Editing a nanobody against a DUF1844 protein

The target is a DUF1844 domain-containing protein from unclassified Candidatus Omnitrophota, possibly just one domain of it: MEASFSLFITGLMMEALLSLGELEHPVTHKKESNFQHAKLLIDTLEMLHKKTRNNLSKDEEEALNSVLYDLRMRFVSKVSEGDNK

The starting binder is a nanobody: QVQLVESGGGLVQAGGSLRLSCAVSGRTSSTIPVGWFRQAPGKEREFVATIFWSVPIRLYADSVKGRFTISRDTAKNMVFLQMNSLKIEDTALYYCAVIVRYVYNYFDDPAYYDYWGQGTQVTVSS

This is the structural model for those sequences.
């Protein structure tokens, strides 16, 4: 598997999903949350979006925008679940 | 508790085309990568392509780039593999599979996929 921008943001996305409790941990097989870490990963993707402005292919730009939208929606949903307790 | 069912395999002449389908049921998250793998007789299972449900990110093995296209229909929980310009070397049992746990960029490694279909045979003749 070769390095690419899409593969790189996929790695950050997967780590954010893990921190949001959306994926099982590979060792414990449990879903656990760390919302502070999840926010840092989302903020990192936002920073990359700014740093790569006008330097992404159409497919890369669409992928990054879609990842950010998806993670933001999940972050809000997960924080709201915690607040309802 | 994810179930996968492949279809669309068959016999095709070299240079021809086939479209494989993977019906995914029992999913609880739209973030799960879905991959296609293949296994020829006497060989190890090898990566073909992976797609993510919620984002338009697609990964391909070098051997199929430009010939195969992975796509999905999220409303129908379907993943497709359009195979064009088929070669005799593409003859294999094709499987779809999903990851439900965190993996760090091992989307091309079958050991990291948690649920598998039973496979659909593709045979390319000269």
């Amino acid at each position: 598997m070769e390095a690419s921008f899409s593969l790189f943001i996929t790695g950050l996305m997967m780590e954010a999903l893990l921190s949001l409790g959306e994926l099982e941990h590979p060792v414990t097989h449990k879903k656990e949350s760390n919302f502070q870490h999840a926010k840092l990963l989302i903020d990192t993707l936002e920073m990359l979006h700014k740093k790569t402005r006008n330097n992404l292919s159409k497919d890369e730009e669409e992928a990054l925008n879609s990842v950010l939208y998806d993670l933001r929606m999940r972050f809000v949903s997960k924080v709201s679940e915690g607040d309802n307790k | 508790q994810v179930q996968l069912v492949e279809s669309g395999g068959g016999l095709v002449q070299a240079g021809g085309s086939l479209r494989l389908s993977c019906a995914v049921s029992g999913r609880t998250s739209s973030t799960i990568p879905v991959g296609w793998f293949r296994q020829a007789p006497g060989k190890e299972r090898e990566f073909v392509a992976t797609i993510f449900w919620s984002v338009p990110i697609r990964l391909y093995a070098d051997s199929v780039k430009g010939r195969f296209t992975i796509s999905r229909d999220t409303a129908k929980n379907m993943v497709f593999l359009q195979m064009n310009s088929l070669k005799i070397e593409d003859t294999a049992l094709y499987y779809c599979a999903v990851i439900v746990r965190y993996v760090y960029n091992y989307f091309d490694d079958p050991a990291y996929y948690d649920y598998w279909g039973q496979g659909t045979q593709v045979t390319v003749s000269s």

The site spans helical target residues from S6 to L18 and from D59 to R74, plus loop residues M1, E2, L23, E24 and P26. Numbering is sequential along each chain, without an antibody scheme. Edited residues are the binder's, and those they touch are the target's. Every structure and outcome here is computed, and no binding was measured.

What does S30A/T31N/S54D/F107D do? In CDR1, S30 hydrogen-bonds to R74 and T31 contacts L17 and R74; CDR2's S54 grazes D70, and CDR3's F107 covers L7, T10 and M14. The mutant ranks lower than the start, with no reliable pose. Aspartate may suit neither that greasy patch nor the acidic D70.

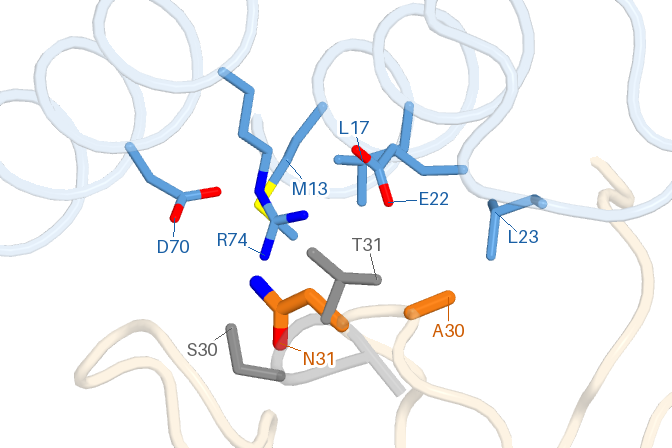
T31N and S30A near target L17 and R74, with old side chains gray, new ones orange and target residues blue. The close-ups each come from a single predicted structure, whose polar contacts are dashed; the text counts only contacts that most of the models share.

How does S30L/I57L/F107M/D108N compare? Besides S30 and F107, it replaces CDR2's I57, on T10 and A63, and CDR3's D108, on M1. The prediction is about level, so the start stays. L30 loses the R74 bond, but L57 reaches S6, I9 and T10, and M107 keeps T10 and M14, probably preserving enough nonpolar cover.

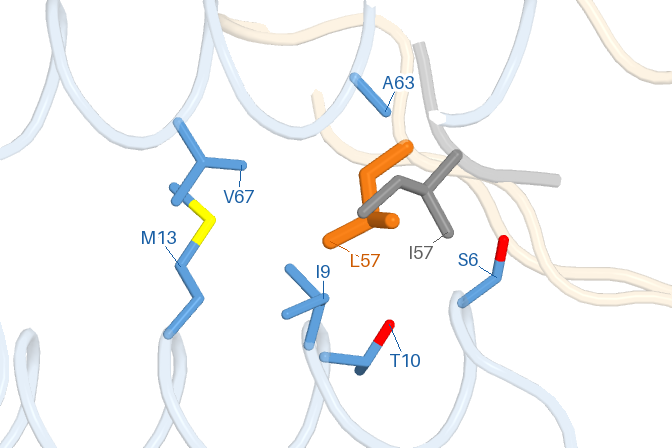
I57L among target S6, I9, T10 and A63.

What about S54F/P56L in CDR2, where S54 skims D70 and P56 rests on E62, A63 and S66? The modelled interaction gets stronger, making this the current lead. F54 hardly meets the target, while L56 lies against E62 and S66 and forms a backbone hydrogen bond to S66, perhaps allowed by losing proline's ring. CDR1 also gains bonds to E22.

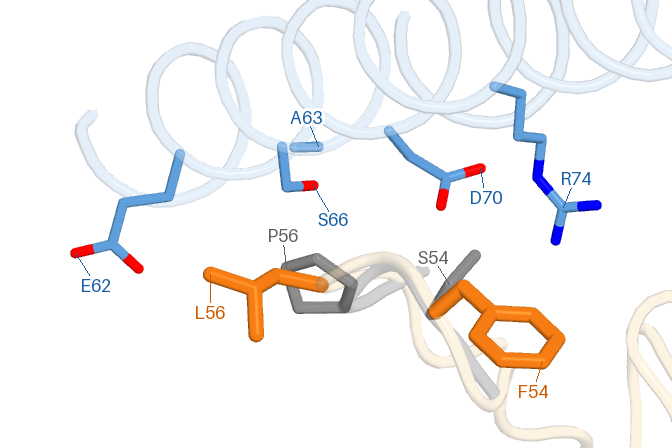
P56L and S54F beside target E62, S66, D70 and R74.

How does I32N/L56V/I57M/Y102F fare? CDR1's I32 touches L17, L56 and I57 sit on the helices, and CDR3's Y102 contacts M14, L18 and P26 while hydrogen-bonding to E15. It falls far behind the current lead in the prediction. No dependable pose emerges, so the cause is unclear.

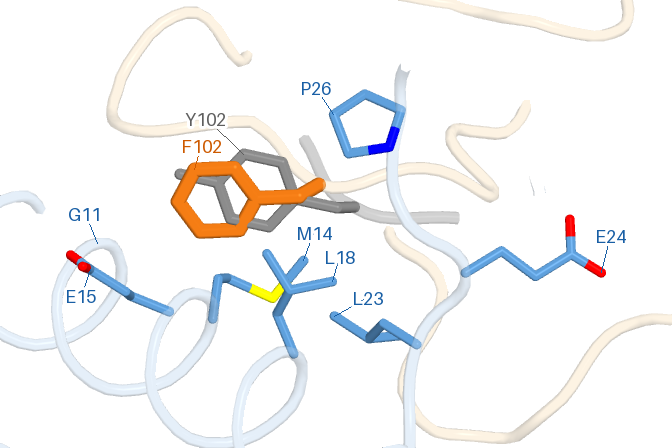
Y102F near target M14, E15, L18 and P26.

And I32Q/D108M, replacing the side chains on L17 and M1? This pair underperforms in silico. M108 still meets M1, but Q32 only brushes L23 and CDR1 loses its E22 bonds. A polar amide may fit poorly among these leucines.

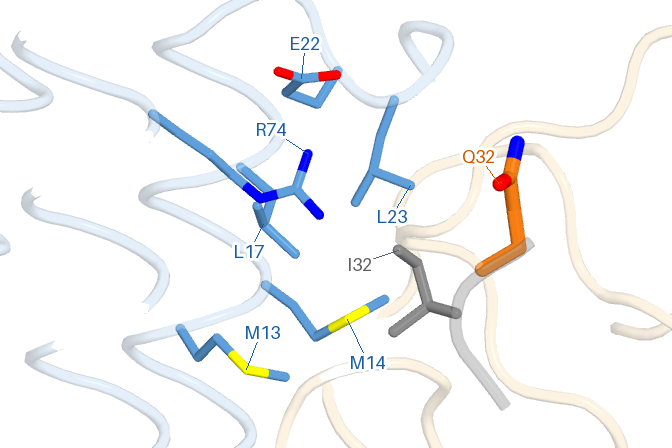
I32Q near target L17, E22 and L23.

What happens with I57L/Y104F, when I57 contacts T10 and A63 and CDR3's Y104 lies over G11? The mutant ranks much lower and has no trustworthy pose. I57L was tolerated earlier, so suspicion falls on the lost hydroxyl of Y104, although the background differs.

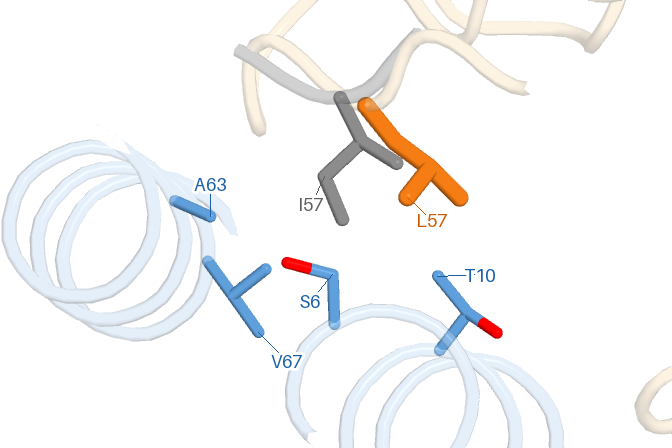
I57L overlaid on the earlier design's pose, near target T10 and A63.

Where does S30W/V55T/L56Y/Y102M land? S30 now bonds to E22 and K31, CDR2's V55 nestles against M13, S66, V67 and D70, L56 holds S66, and Y102 covers M14 and L18. The set is predicted to be very harmful, and the binder cannot be placed with confidence. Disturbing all three loops together may be too much.

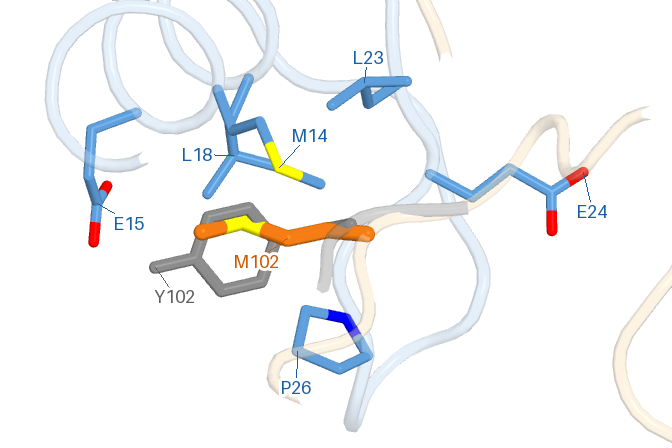
Y102M near target M14, L18 and P26.

What of S29G/S30Y/L56Q/V103T? Both CDR1 serines bond to E22, L56 lies on E62 and S66, and CDR3's V103 skims M14. The modelled interaction gets much weaker. Q56 keeps leucine's contacts and T103 still skims M14, but G29 and Y30 merely graze R74, and binder I57 leaves T10. Those losses may contribute.

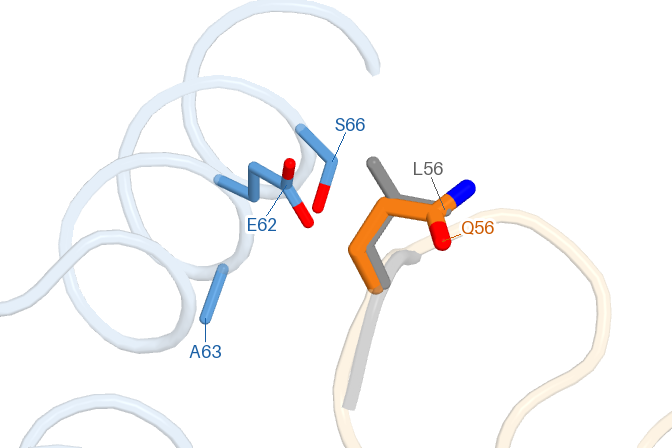
L56Q beside target E62, A63 and S66.

How does F54S/V100T/Y106G/Y112E do? F54 brushes D70 and R74; in CDR3, V100 brushes L23, and neither tyrosine has a steady partner. It outperforms the current lead in silico and replaces it. The restored S54 hydrogen-bonds to D70, a natural partner for a hydroxyl, and binder F107 regains L7. The other new residues make no lasting contact, so any effect is probably indirect.

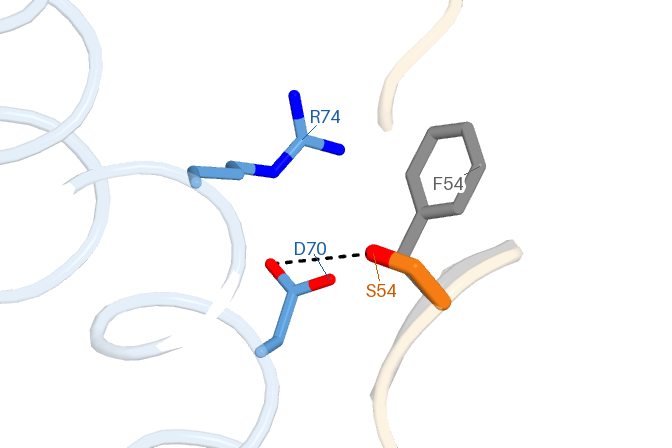
F54S beside target D70 and R74.

What comes of L56I/R101P/V103I/Y104N? L56 holds E62 and S66, while in CDR3, R101 and V103 graze M14 and Y104 grazes G11. The mutant ranks far lower, without a credible pose. Proline might distort the loop next to binder Y102, but no edit is isolated.

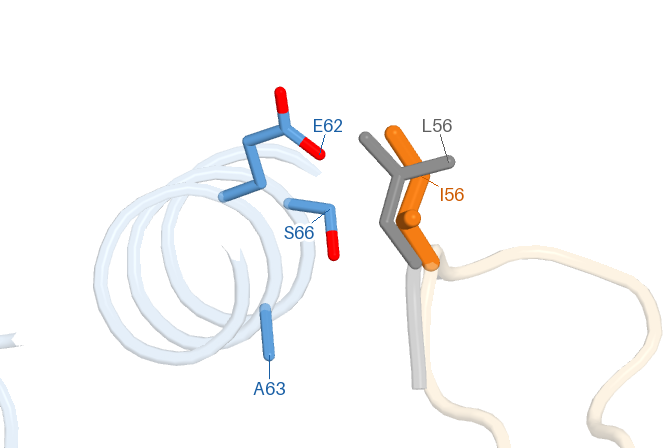
L56I near target E62, A63 and S66.

What does V55W/L56K/L59W/D108L bring? V55 and L56 lie along the S66 helix, CDR2's L59 touches M1 and L7, and D108 bonds to the M1 backbone. It underperforms badly in silico. W55 adds L17 and K56 forms a salt bridge with E62, but the bonds to S66 and M1 vanish, and binder I57 loses T10 and V67. The bulky tryptophans may displace CDR2.

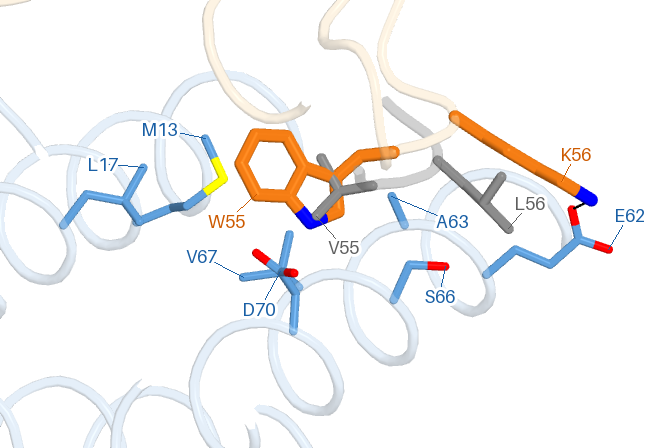
V55W and L56K near target M13, L17, E62 and S66.

And S29F/S54D/L56G/I57K? S29 now lacks a steady partner, S54 bonds to D70, L56 holds S66, and I57 contacts T10, A63 and V67. The mutant comes out far behind in the prediction, with no convincing pose. Aspartate could repel D70, and lysine would bring charge into a largely nonpolar spot.

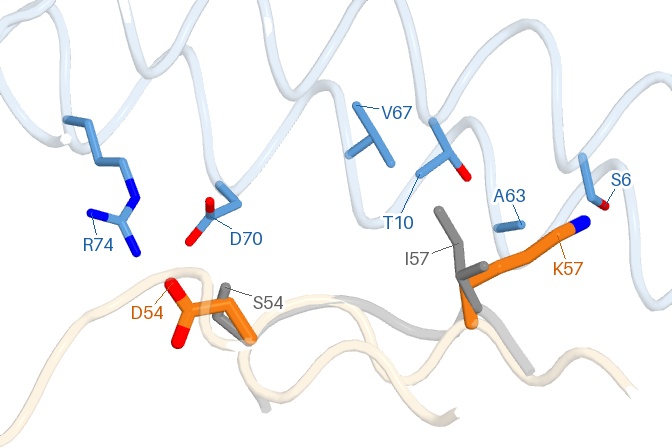
I57K and S54D overlaid on the earlier design's pose, near target T10, V67 and D70.

How about S29M/Y102L, where S29 is free and Y102 spans M14, L18, L23 and P26 and bonds to E15? The modelled interaction gets far weaker. M29 stays free, and L102 keeps only M14, although binder Y104 takes over the E15 bond. Leucine probably cannot fill the space a flat ring does.

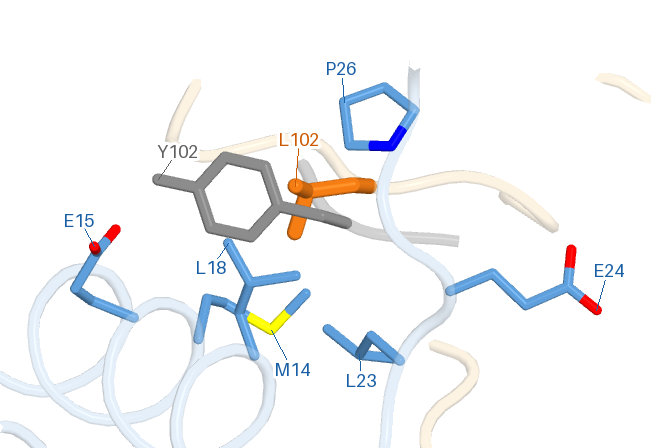
Y102L among target M14, L18, L23 and P26.

What follows from F52V/L56F/I57V/Y104H? CDR2's F52 covers T10 and M13, L56 and I57 sit on the helices, and Y104 skims G11. These edits are predicted to be very harmful. V52 loses M13, V57 scarcely reaches T10, F56 lacks the S66 bond, and H104 has no steady contact. Binder V55 also loses most of its packing, suggesting that the smaller side chains undermine CDR2's fit.

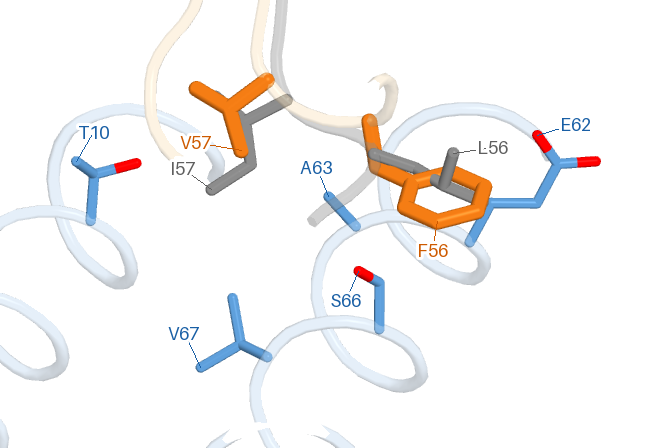
L56F and I57V near target T10, A63, S66 and V67.

How does S29Y/S30K/L59M/Y102F rank? Neither serine has a steady partner now, L59 touches M1 and L7, and Y102 spans M14 to P26 and bonds to E15. The set is predicted to be harmless but no better, so the current lead stays. M59 adds T10, and F102 keeps M14, L18 and P26 without the hydrogen bond. The ring thus seems to matter more than its hydroxyl.

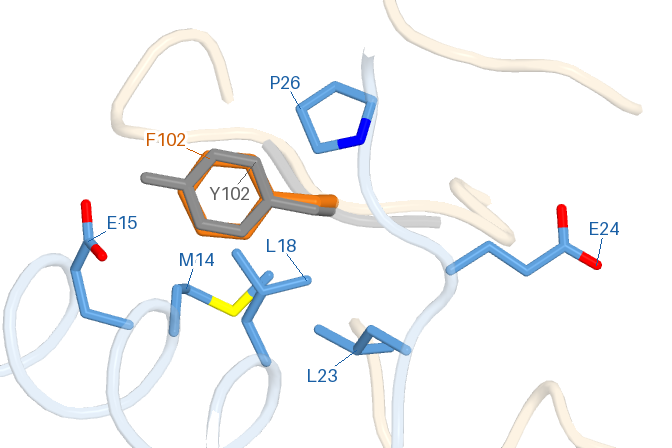
Y102F among target M14, E15, L18 and P26.

What about P33A/R101K/N105G/F107Y? CDR1's P33 has no steady contact now, R101 grazes M14, CDR3's N105 grazes L7, and F107 covers L7, T10 and M14. The mutant ranks higher and becomes the current lead. Y107 keeps L7 and T10, binder I32 gains M14, and the other edited positions touch as little as before. The contacts do not clearly explain the gain.

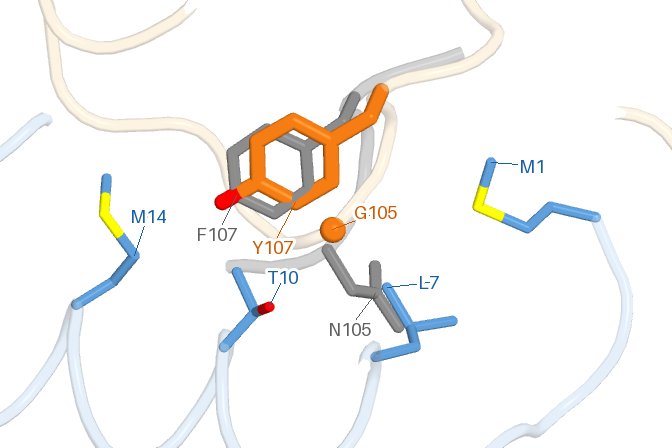
F107Y and N105G near target L7, T10 and M14.

Where does T31I/L56V/G106F/Y107F leave things? T31 and G106 are free, L56 holds E62 and S66, and Y107 lies on L7 and T10. It comes out behind in the prediction. I31 and F106 find no partner and F107 regains M14, while V56 keeps the S66 bond but loses E62, perhaps because valine is shorter.

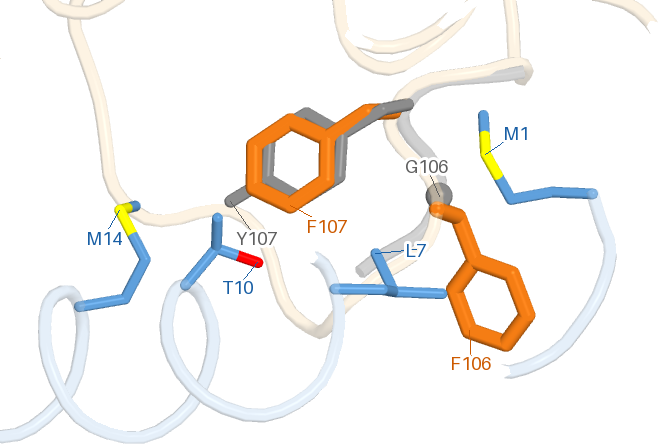
Y107F and G106F near target L7, T10 and M14.

Which design is best overall? It carries P33A/P56L/V100T/R101K/N105G/Y106G/F107Y/Y112E and ranks far above the start, with a confidently predicted interface: QVQLVESGGGLVQAGGSLRLSCAVSGRTSSTIAVGWFRQAPGKEREFVATIFWSVLIRLYADSVKGRFTISRDTAKNMVFLQMNSLKIEDTALYYCAVITKYVYGGYDDPAEYDYWGQGTQVTVSS

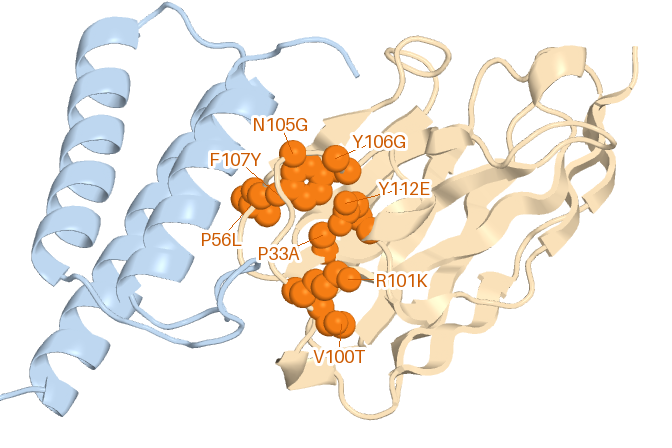
The whole final complex, with the target pale blue, the binder pale orange and side chains that differ from the start as orange spheres.

What does this target want from a binder? The predictions favor nonpolar cover of its helices: F52 on T10 and M13, compact V55 and I57 against M13 and V67, L59 on L7, and I32 on M14 and L23. They favor leucine at binder position 56, with its backbone bonded to S66, and aromatic rings at 102, over M14, L18 and P26, and at 107, over L7 and T10. At the edges, S54 suits D70 and D108 suits the M1 backbone.

The predictions disfavor aspartate at binder position 54 or 107, polar residues at 32, lysine at 57, smaller side chains at 52 and 57, losing the ring at 102, and replacing V55, L56 or Y104. Because edits always came in groups, each of these preferences is an inference.